# Shaping a helical minibinder against MraZ

Our target is MraZ, a bacterial transcriptional regulator, here from Mycoplasmatota. The sequence we use may be just one domain of the protein.

Target sequence: MYGQHTRSVDDKNRVALPAVYKENLGSSFFITLGFDNNFELRSVENFRLYTQKLQSKSQFNSKVRHLTRIIMSNAVEVNLDKQGRISLPKFVIDKLSIQKEVVFVGTGSIIELWSKEAFVAFENNFQDGDLAALAEEISNMKDNE

Starting binder, 94 residues: SDEEAAAQFRRFMRLLRRFADLFLRYQRIAKKNRNGEITDADKREARRLAKQLVELAEILRSFDGMPERYRLFVKKAALSVTRQFTEIFPEEFQ

Backbone model:
Amino acid sequence: MYGQHTRSVDDKNRVALPAVYKENLGSSFFITLGFDNNFELRSVENFRLYTQKLQSKSQFNSKVRHLTRIIMSNAVEVNLDKQGRISLPKFVIDKLSIQKEVVFVGTGSIIELWSKEAFVAFENNFQDGDLAALAEEISNMKDNE
Amino acid sequence: SDEEAAAQFRRFMRLLRRFADLFLRYQRIAKKNRNGEITDADKREARRLAKQLVELAEILRSFDGMPERYRLFVKKAALSVTRQFTEIFPEEFQ
Repeated sequence: MYGQHTRSVDDKNRVALPAVYKENLGSSFFITLGFDNNFELRSVENFRLYTQKLQSKSQFNSKVRHLTRIIMSNAVEVNLDKQGRISLPKFVIDKLSIQKEVVFVGTGSIIELWSKEAFVAFENNFQDGDLAALAEEISNMKDNE
Repeated sequence: SDEEAAAQFRRFMRLLRRFADLFLRYQRIAKKNRNGEITDADKREARRLAKQLVELAEILRSFDGMPERYRLFVKKAALSVTRQFTEIFPEEFQ
């Protein structure tokens, strides 16, 4: 799952899921807290594996236990309606300060959900050639570095 | 243990280096697209590279305790790839 899709949020806080993601997510999936001022869409199976990994780590690390609590308390299952839309929970809208538009970003097994404004702000964080320069630096590293 | 951490770091860095290589190749195709010089062969290669880059970014994200500089690089590079993919294949997006 990859690509970027901008969608408008309607007056009932619903948004059309990009059709390309429907098969991988299914008709019922989870919205979970993300780590970059965003949320994540995870299939039921992906969420099960994600929470199992978090829970296995949390018994040995209080920071992981606290993070797990935050993630689990902010996770919500949503369903597609007949028109392929999801109703965004109010807490998601509030936490992201969603106004008119959201951006869906495919990142492999999960999809990120951003407000349009947060997405633009995150992209602008690296507006110069630093990304290409860092890629060249990393690409030229020797195997033992 | 310390040996396990060192082994994980070396594995992370090998995958990160591979990611950086593929990213630079993808950027050359993205540049061709912006210049109106992209070919059908370039588009096939871009699709293959984008898949590999997104998959590698997911694997790299799964490592714990790696330098924040590299986490941000992988995240931003993956976002650039997905935006550029949308620009190369606009008919697949609404």

The site combines a helical stretch of the target, from Leu131 to Ser139, with the aromatic residues Phe119, Phe122 and Phe126, the acidic Asp36 and Glu112, and the N-terminal segment beginning at Tyr2. The binder's first helix lies against that helical stretch, its second reaches the target's Tyr2, Thr107 and Ser109, and its third runs across the site.

Every structure and outcome here comes from a structural model, so these effects are plausible predictions that no experiment has verified. Each step mutates the binder and compares the result with the parent, the best design so far.

## Phe23→Arg + Leu79→Trp

We begin with Phe23, which rests on target Leu131 and Ala135, and Leu79, which sits against target Val105, Phe119 and Phe122 while its backbone hydrogen-bonds to Gln4.

The pair is predicted to be harmless, with no clear gain, so we keep the parent. Arg23 only grazes the target. Trp79 loses the backbone bond but keeps the hydrophobic partners, adding target Trp114 and a hydrogen bond to Glu112. A gain at one position may offset a loss at the other.

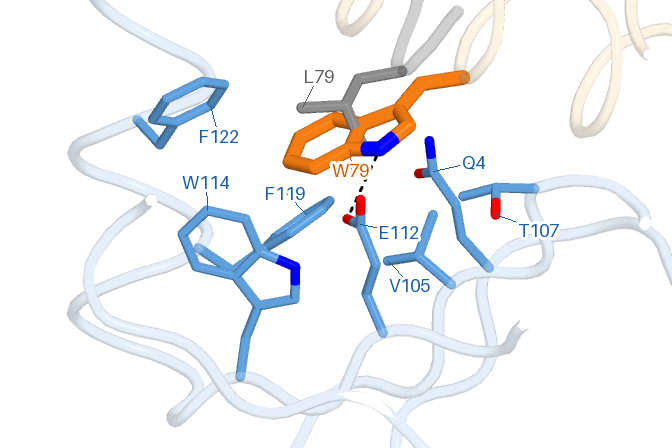
Leu79→Trp near target Val105, Glu112, Trp114, Phe119 and Phe122, with the old side chain gray, the new one orange and the target's residues blue. Here and below, any dashes link polar atoms that lie close in one sampled model; some don't hold up in repeat predictions, and the text doesn't count them.

## Leu24→His + Leu79→Val

Leu24, in the first helix, leans on target Ala135 and Glu136. Leu79 again starts among Val105 and the two phenylalanines.

This variant underperforms in silico and is dropped. His24 finds no stable partner, and the shorter Val79 no longer reaches target Val105. Both give up nonpolar packing, so either could be responsible.

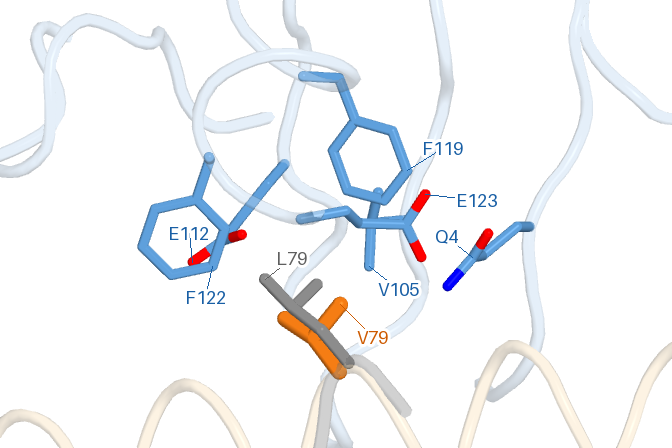
Leu79→Val with target Gln4, Val105, Phe119 and Phe122.

## Arg69→Lys + Lys76→Val

In the third helix, Arg69 forms a salt bridge with target Glu137. Lys76 lies along target Glu123, Phe126 and Leu131, hydrogen-bonding to the Glu123 backbone.

The calculation has no real preference, and the parent stays. Lys69 lets go of Glu137, while Val76 trades Glu123 for Phe122 and keeps its other neighbors. Nonpolar contact, or a new bridge from binder Arg83 to target Asp128, may compensate for the lost polar links.

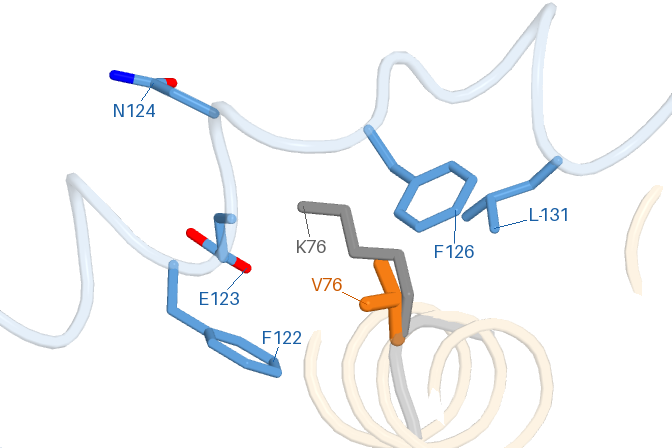
Lys76→Val beside target Phe122, Glu123, Phe126 and Leu131.

## Lys76→His

Now Lys76 changes alone, from the same position against target Glu123, Phe126 and Leu131.

The modelled interface improves, and this becomes the parent. His76 retains those neighbors and adds target Phe122 and Asn125, though the bond to the Glu123 backbone goes. A flat, polar ring probably fits between aromatic side chains and backbone better than a flexible lysine does.

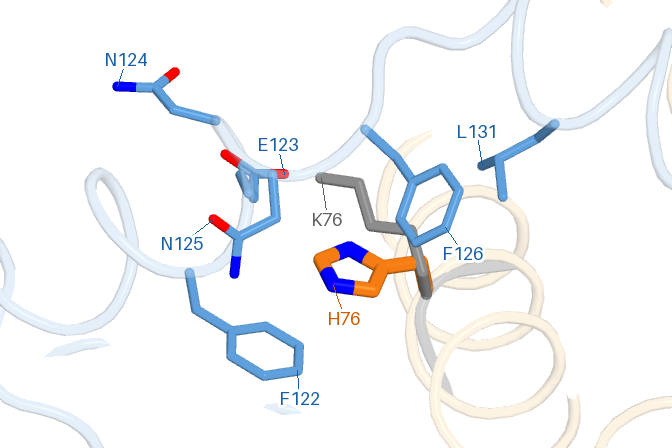
Lys76→His among target Phe122, Glu123, Asn125, Phe126 and Leu131.

## Ala77→Glu + Gln94→Glu

Ala77 just brushes target Leu131, and Gln94, at the binder's C-terminus, just brushes target Arg7.

Together these mutations are expected to hurt, so neither is kept. Glu94 makes no lasting contact. Glu77 presses against Leu131, while binder Phe23 loses its hold on that residue. A carboxylate beside a hydrophobic side chain is a plausible cause, though the pair cannot prove it.

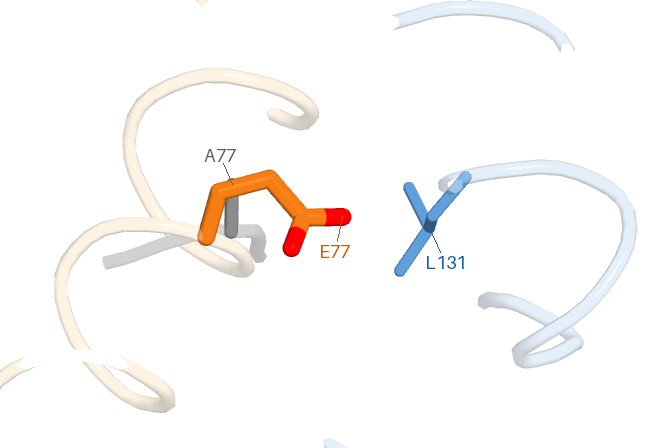
Ala77→Glu next to target Leu131.

## Ala50→Thr + Thr82→Ala

Ala50, in the second helix, has no consistent partner. Thr82, in the third, lies on target Gly3 and hydrogen-bonds to Gln4.

The variant outperforms the parent in silico, and we carry both mutations forward. Thr50 reaches target Tyr2. Ala82 stays on Gly3, although the bonds from binder positions 82 and 79 to Gln4 disappear. Added contact with the tyrosine may help, as may alanine's small size and preference for helices; we cannot divide the credit.

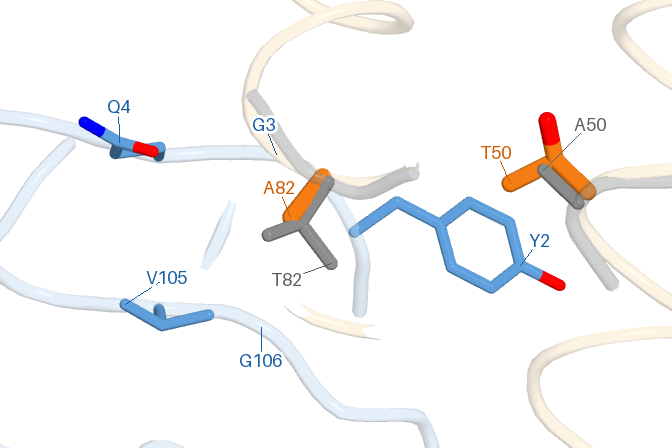
Ala50→Thr + Thr82→Ala near target Tyr2, Gly3 and Gln4.

## Arg69→Gln + Ala82→Leu

Here Arg69 starts with its bridge to target Glu137, and Ala82 with its contact on Gly3.

The calculation disfavors the pair, and we discard it. Gln69 holds nothing steadily. Leu82 shifts to target Tyr2, and binder Thr86 loses its bond to the Gln4 backbone. Since losing the Glu137 bridge was tolerated in an earlier pair, I suspect leucine is too bulky here.

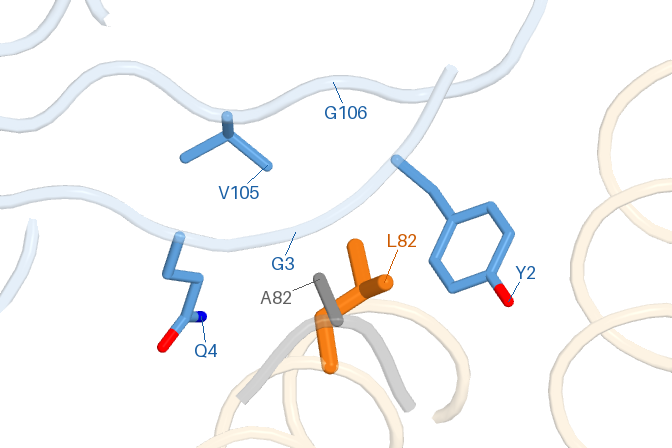
Ala82→Leu facing target Tyr2, Gly3 and Gln4.

## Leu16→Asp + Leu24→Tyr

Both leucines belong to the first helix: Leu16 touches target Ile138, and Leu24 touches Ala135 and Glu136.

The modelled interface deteriorates sharply, and the parent stands. The model cannot place this binder with confidence, so there are no new contacts to interpret. Aspartate may be costly beside Ile138, tyrosine may crowd the target's helix, or either may disturb the binder's fold.

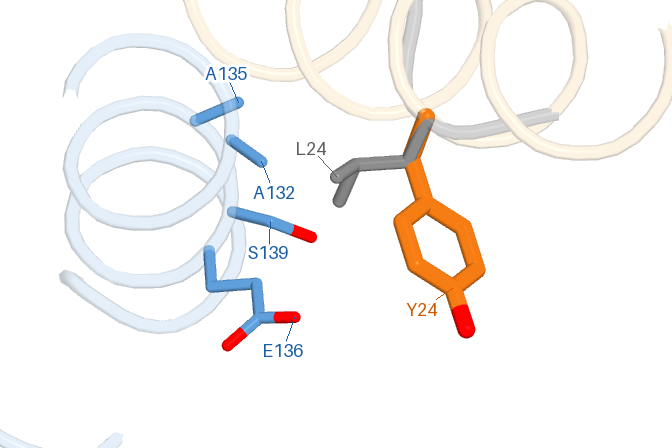
Leu24→Tyr, laid onto the parent's pose, with target Ala132, Ala135, Glu136 and Ser139.

## Leu72→Phe + Phe73→Leu

This step swaps neighbors. Leu72 skims target Phe126, while Phe73 nestles against Leu131, Leu134, Ala135 and Ile138.

The swap is predicted to be harmful and is set aside. Phe72 does settle against Phe126, but Leu73 misses Ala135, and binder His76 loses target Asn125. The ring probably serves better at position 73, where it spans the hydrophobic face of the target's helix.

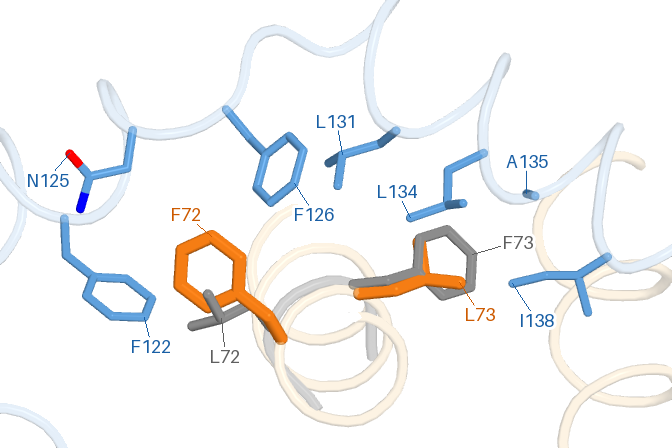
Leu72→Phe + Phe73→Leu with target Phe126, Leu131, Leu134, Ala135 and Ile138.

## His76→Tyr + Phe85→Val

In the current parent, His76 hydrogen-bonds to the target's Phe122 backbone and contacts Phe122, Glu123, Asn125, Phe126 and Leu131. Phe85 rests on target Tyr2.

In silico, the variant roughly matches the parent, which we retain. Tyr76 preserves the bond and every neighbor except Glu123, suggesting that another polar ring can serve. Val85 leaves Tyr2 and scarcely reaches Gly3, but new bonds from binder Arg61 to target Thr107 and binder Phe93 to target His5 may compensate.

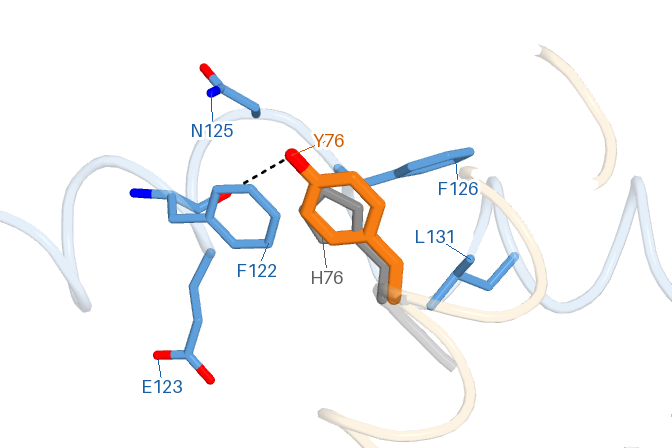
His76→Tyr among target Phe122, Glu123, Asn125, Phe126 and Leu131.

## Ala77→Glu

We return to Ala77, with its light touch on target Leu131, and mutate it alone.

The calculation disfavors glutamate, so alanine stays. Glu77 lies against Leu131, while binder Phe73 loses that contact and binder Arg69 loses its bridge to target Glu137. This time the mutation is isolated, and the likely explanation is that a larger, charged side chain disrupts the hydrophobic packing around it.

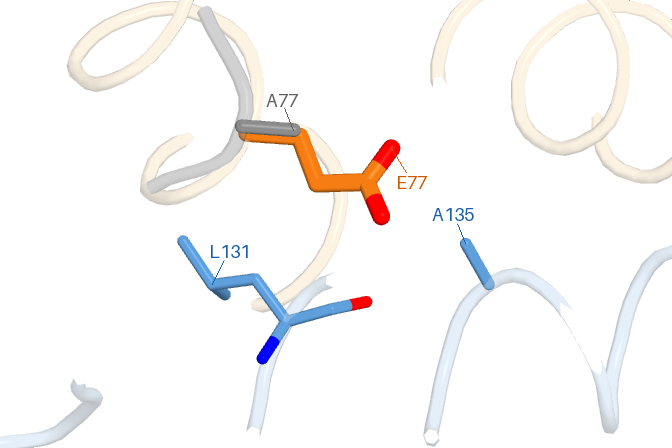
Ala77→Glu beside target Leu131 and Ala135.

## Leu79→Asp + Phe85→Val

Leu79 occupies the patch formed by target Val105, Phe119 and Phe122, and Phe85 covers target Tyr2.

The combination is expected to hurt, and we leave it behind. Asp79 abandons the patch and sits near the like charge of target Glu112; Val85 keeps only glancing contacts. Because Val85 was tolerated alongside Tyr76, aspartate is the stronger suspect.

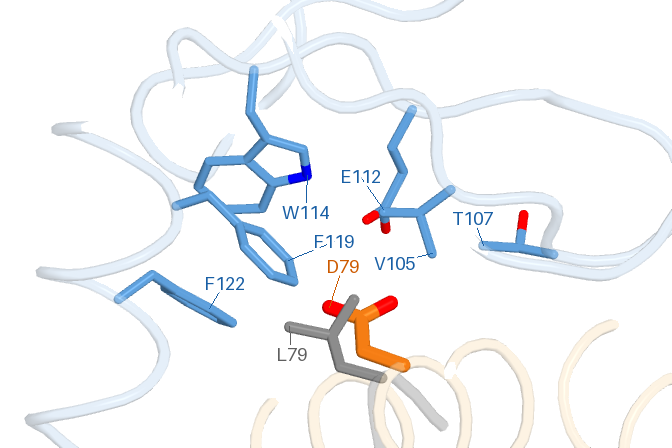
Leu79→Asp near target Val105, Glu112, Phe119 and Phe122.

## Leu16→Gly

This step removes the side chain of Leu16, which lies against target Ile138.

The mutation is predicted to be harmless but no advance, so the parent keeps leucine. Gly16 hardly reaches Ile138. That contact seems dispensable, perhaps because binder Ala20, Tyr70 and Phe73 also cover the isoleucine.

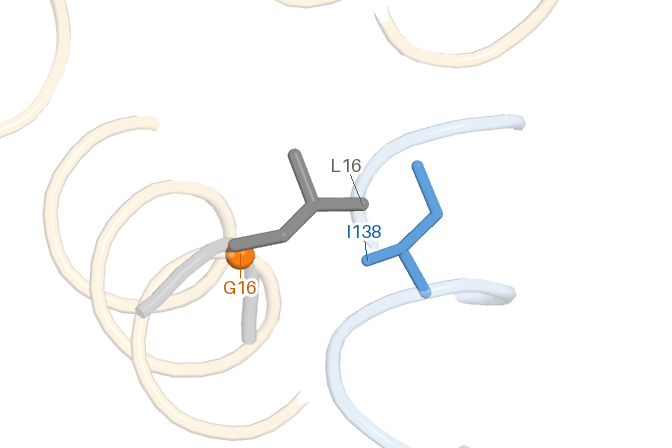
Leu16→Gly opposite target Ile138.

## Leu16→Lys + Leu72→Ile

Again Leu16 starts against target Ile138, and Leu72 at the fringe of target Phe126.

This design underperforms in silico and goes no further. Lys16 still contacts Ile138, and Ile72 moves against Phe126, but binder Arg17 loses Ile138 and binder His76 loses Asn125. Position 16 may tolerate an absent side chain better than a charged one, or Ile72 may disturb its neighbors. The contacts do not settle it.

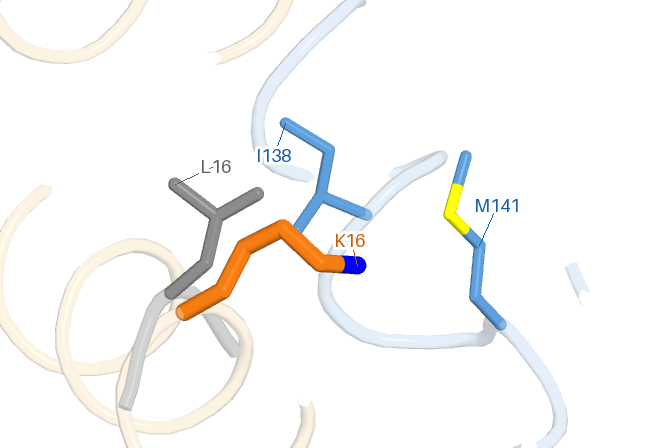
Leu16→Lys with target Ile138 and Met141.

## Lys75→Leu + Arg83→Gln

Lys75 bridges to target Asp36 and Glu112 while leaning on Phe122. Arg83 bridges to target Glu123 and Asp128 and touches Gln4.

The calculation strongly disfavors this pair, and the parent is unchanged. Leu75 keeps only Phe122, and Gln83 makes faint contact with Gln4 and Glu123. The salt bridges from both positions vanish, and a new one from binder Arg61 to target Glu112 does not rescue the design. This acidic surface probably needs positive partners, though we cannot say which matters more.

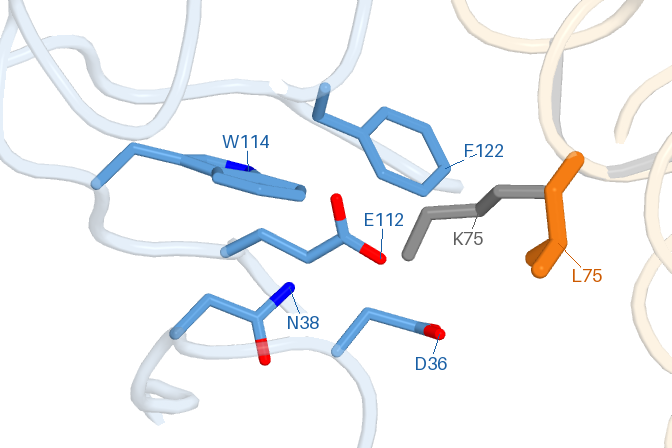
Lys75→Leu near target Asp36, Glu112, Trp114 and Phe122.

## Leu72→Val

Leu72, only lightly in contact with target Phe126, now changes by itself.

The modelled interface is essentially as good as before, and we stay with the parent. Val72 has no regular partner on the target, which suggests that this peripheral contact contributes little.

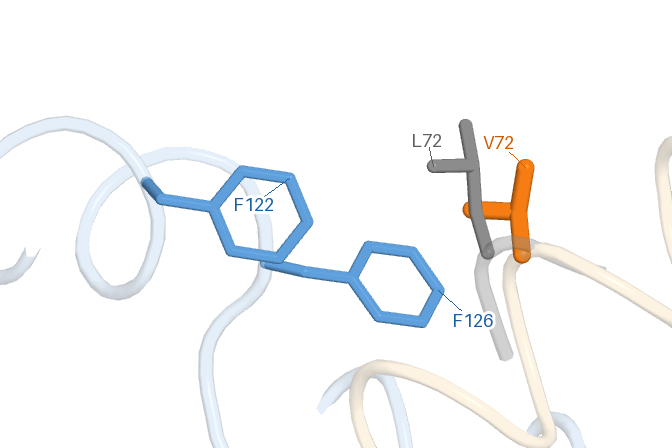
Leu72→Val with target Phe122 and Phe126.

## Val54→Met + Phe85→Tyr

Val54, in the second helix, touches target Tyr2 and Thr107. Phe85 meets Tyr2 from the third helix.

The pair is predicted to be helpful and becomes the parent. Met54 keeps the same partners, and Tyr85 holds Tyr2 while extending to Gly3. A longer, flexible side chain and an added hydroxyl may enclose the target's N-terminus more snugly, but neither mutation is isolated.

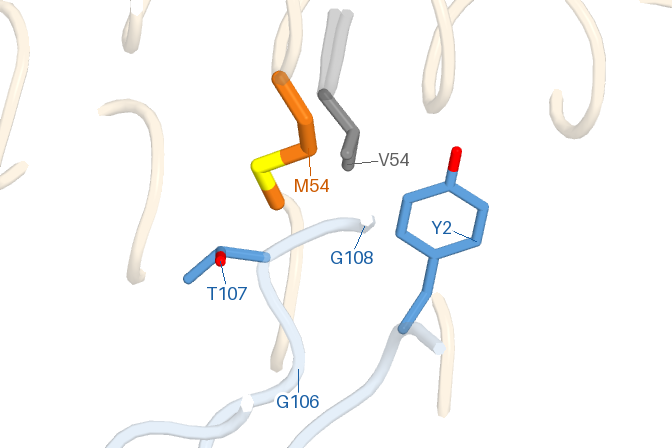
Val54→Met near target Tyr2, Gly106 and Thr107.

## What MraZ asks of a binder

That last design is the best overall, carrying Ala50→Thr + Val54→Met + Lys76→His + Thr82→Ala + Phe85→Tyr. It far outperforms the starting binder in silico, and its interface is predicted with confidence.

Final sequence: SDEEAAAQFRRFMRLLRRFADLFLRYQRIAKKNRNGEITDADKREARRLTKQLMELAEILRSFDGMPERYRLFVKHAALSVARQYTEIFPEEFQ

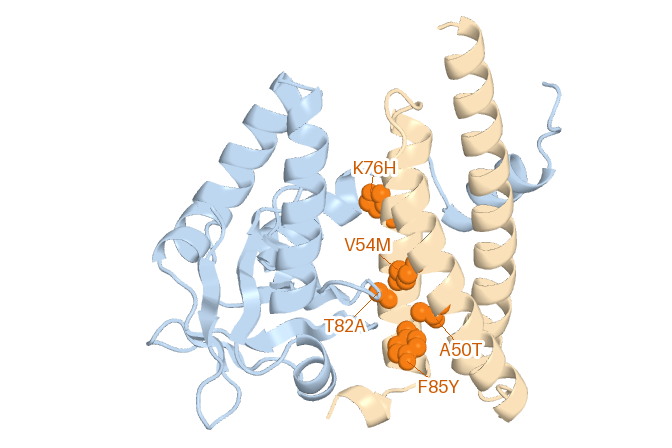
The whole final complex, with the target pale blue, the binder pale orange and the side chains that differ from the start as orange spheres.

The predictions favor a third helix that matches the changing chemistry beneath it. It needs phenylalanine at position 73 along the target's helix, a sizeable hydrophobic residue at 79 against Val105, Phe119 and Phe122, and a polar ring at 76 between Phe122 and Phe126. Histidine there is the only improvement traced to a single mutation. Positive charge is favored at 75 and 83, judged as a pair, although only Lys75 retains its salt bridges in the final model.

Around the target's Tyr2 and Gly3, the calculation prefers Thr50, Met54 and Tyr85 with a small residue at 82, all on evidence from paired mutations. On the binder's first helix, Leu24 is worth keeping against target Ala135, since both variants that replaced it fared worse. Binder positions 16 and 72 tolerate smaller side chains, with no predicted gain.

Above all, the predictions advise against glutamate at 77 and against stripping both positive charges from 75 and 83. More tentatively, they discourage charge at 16, an acid at 79 and bulk at 82.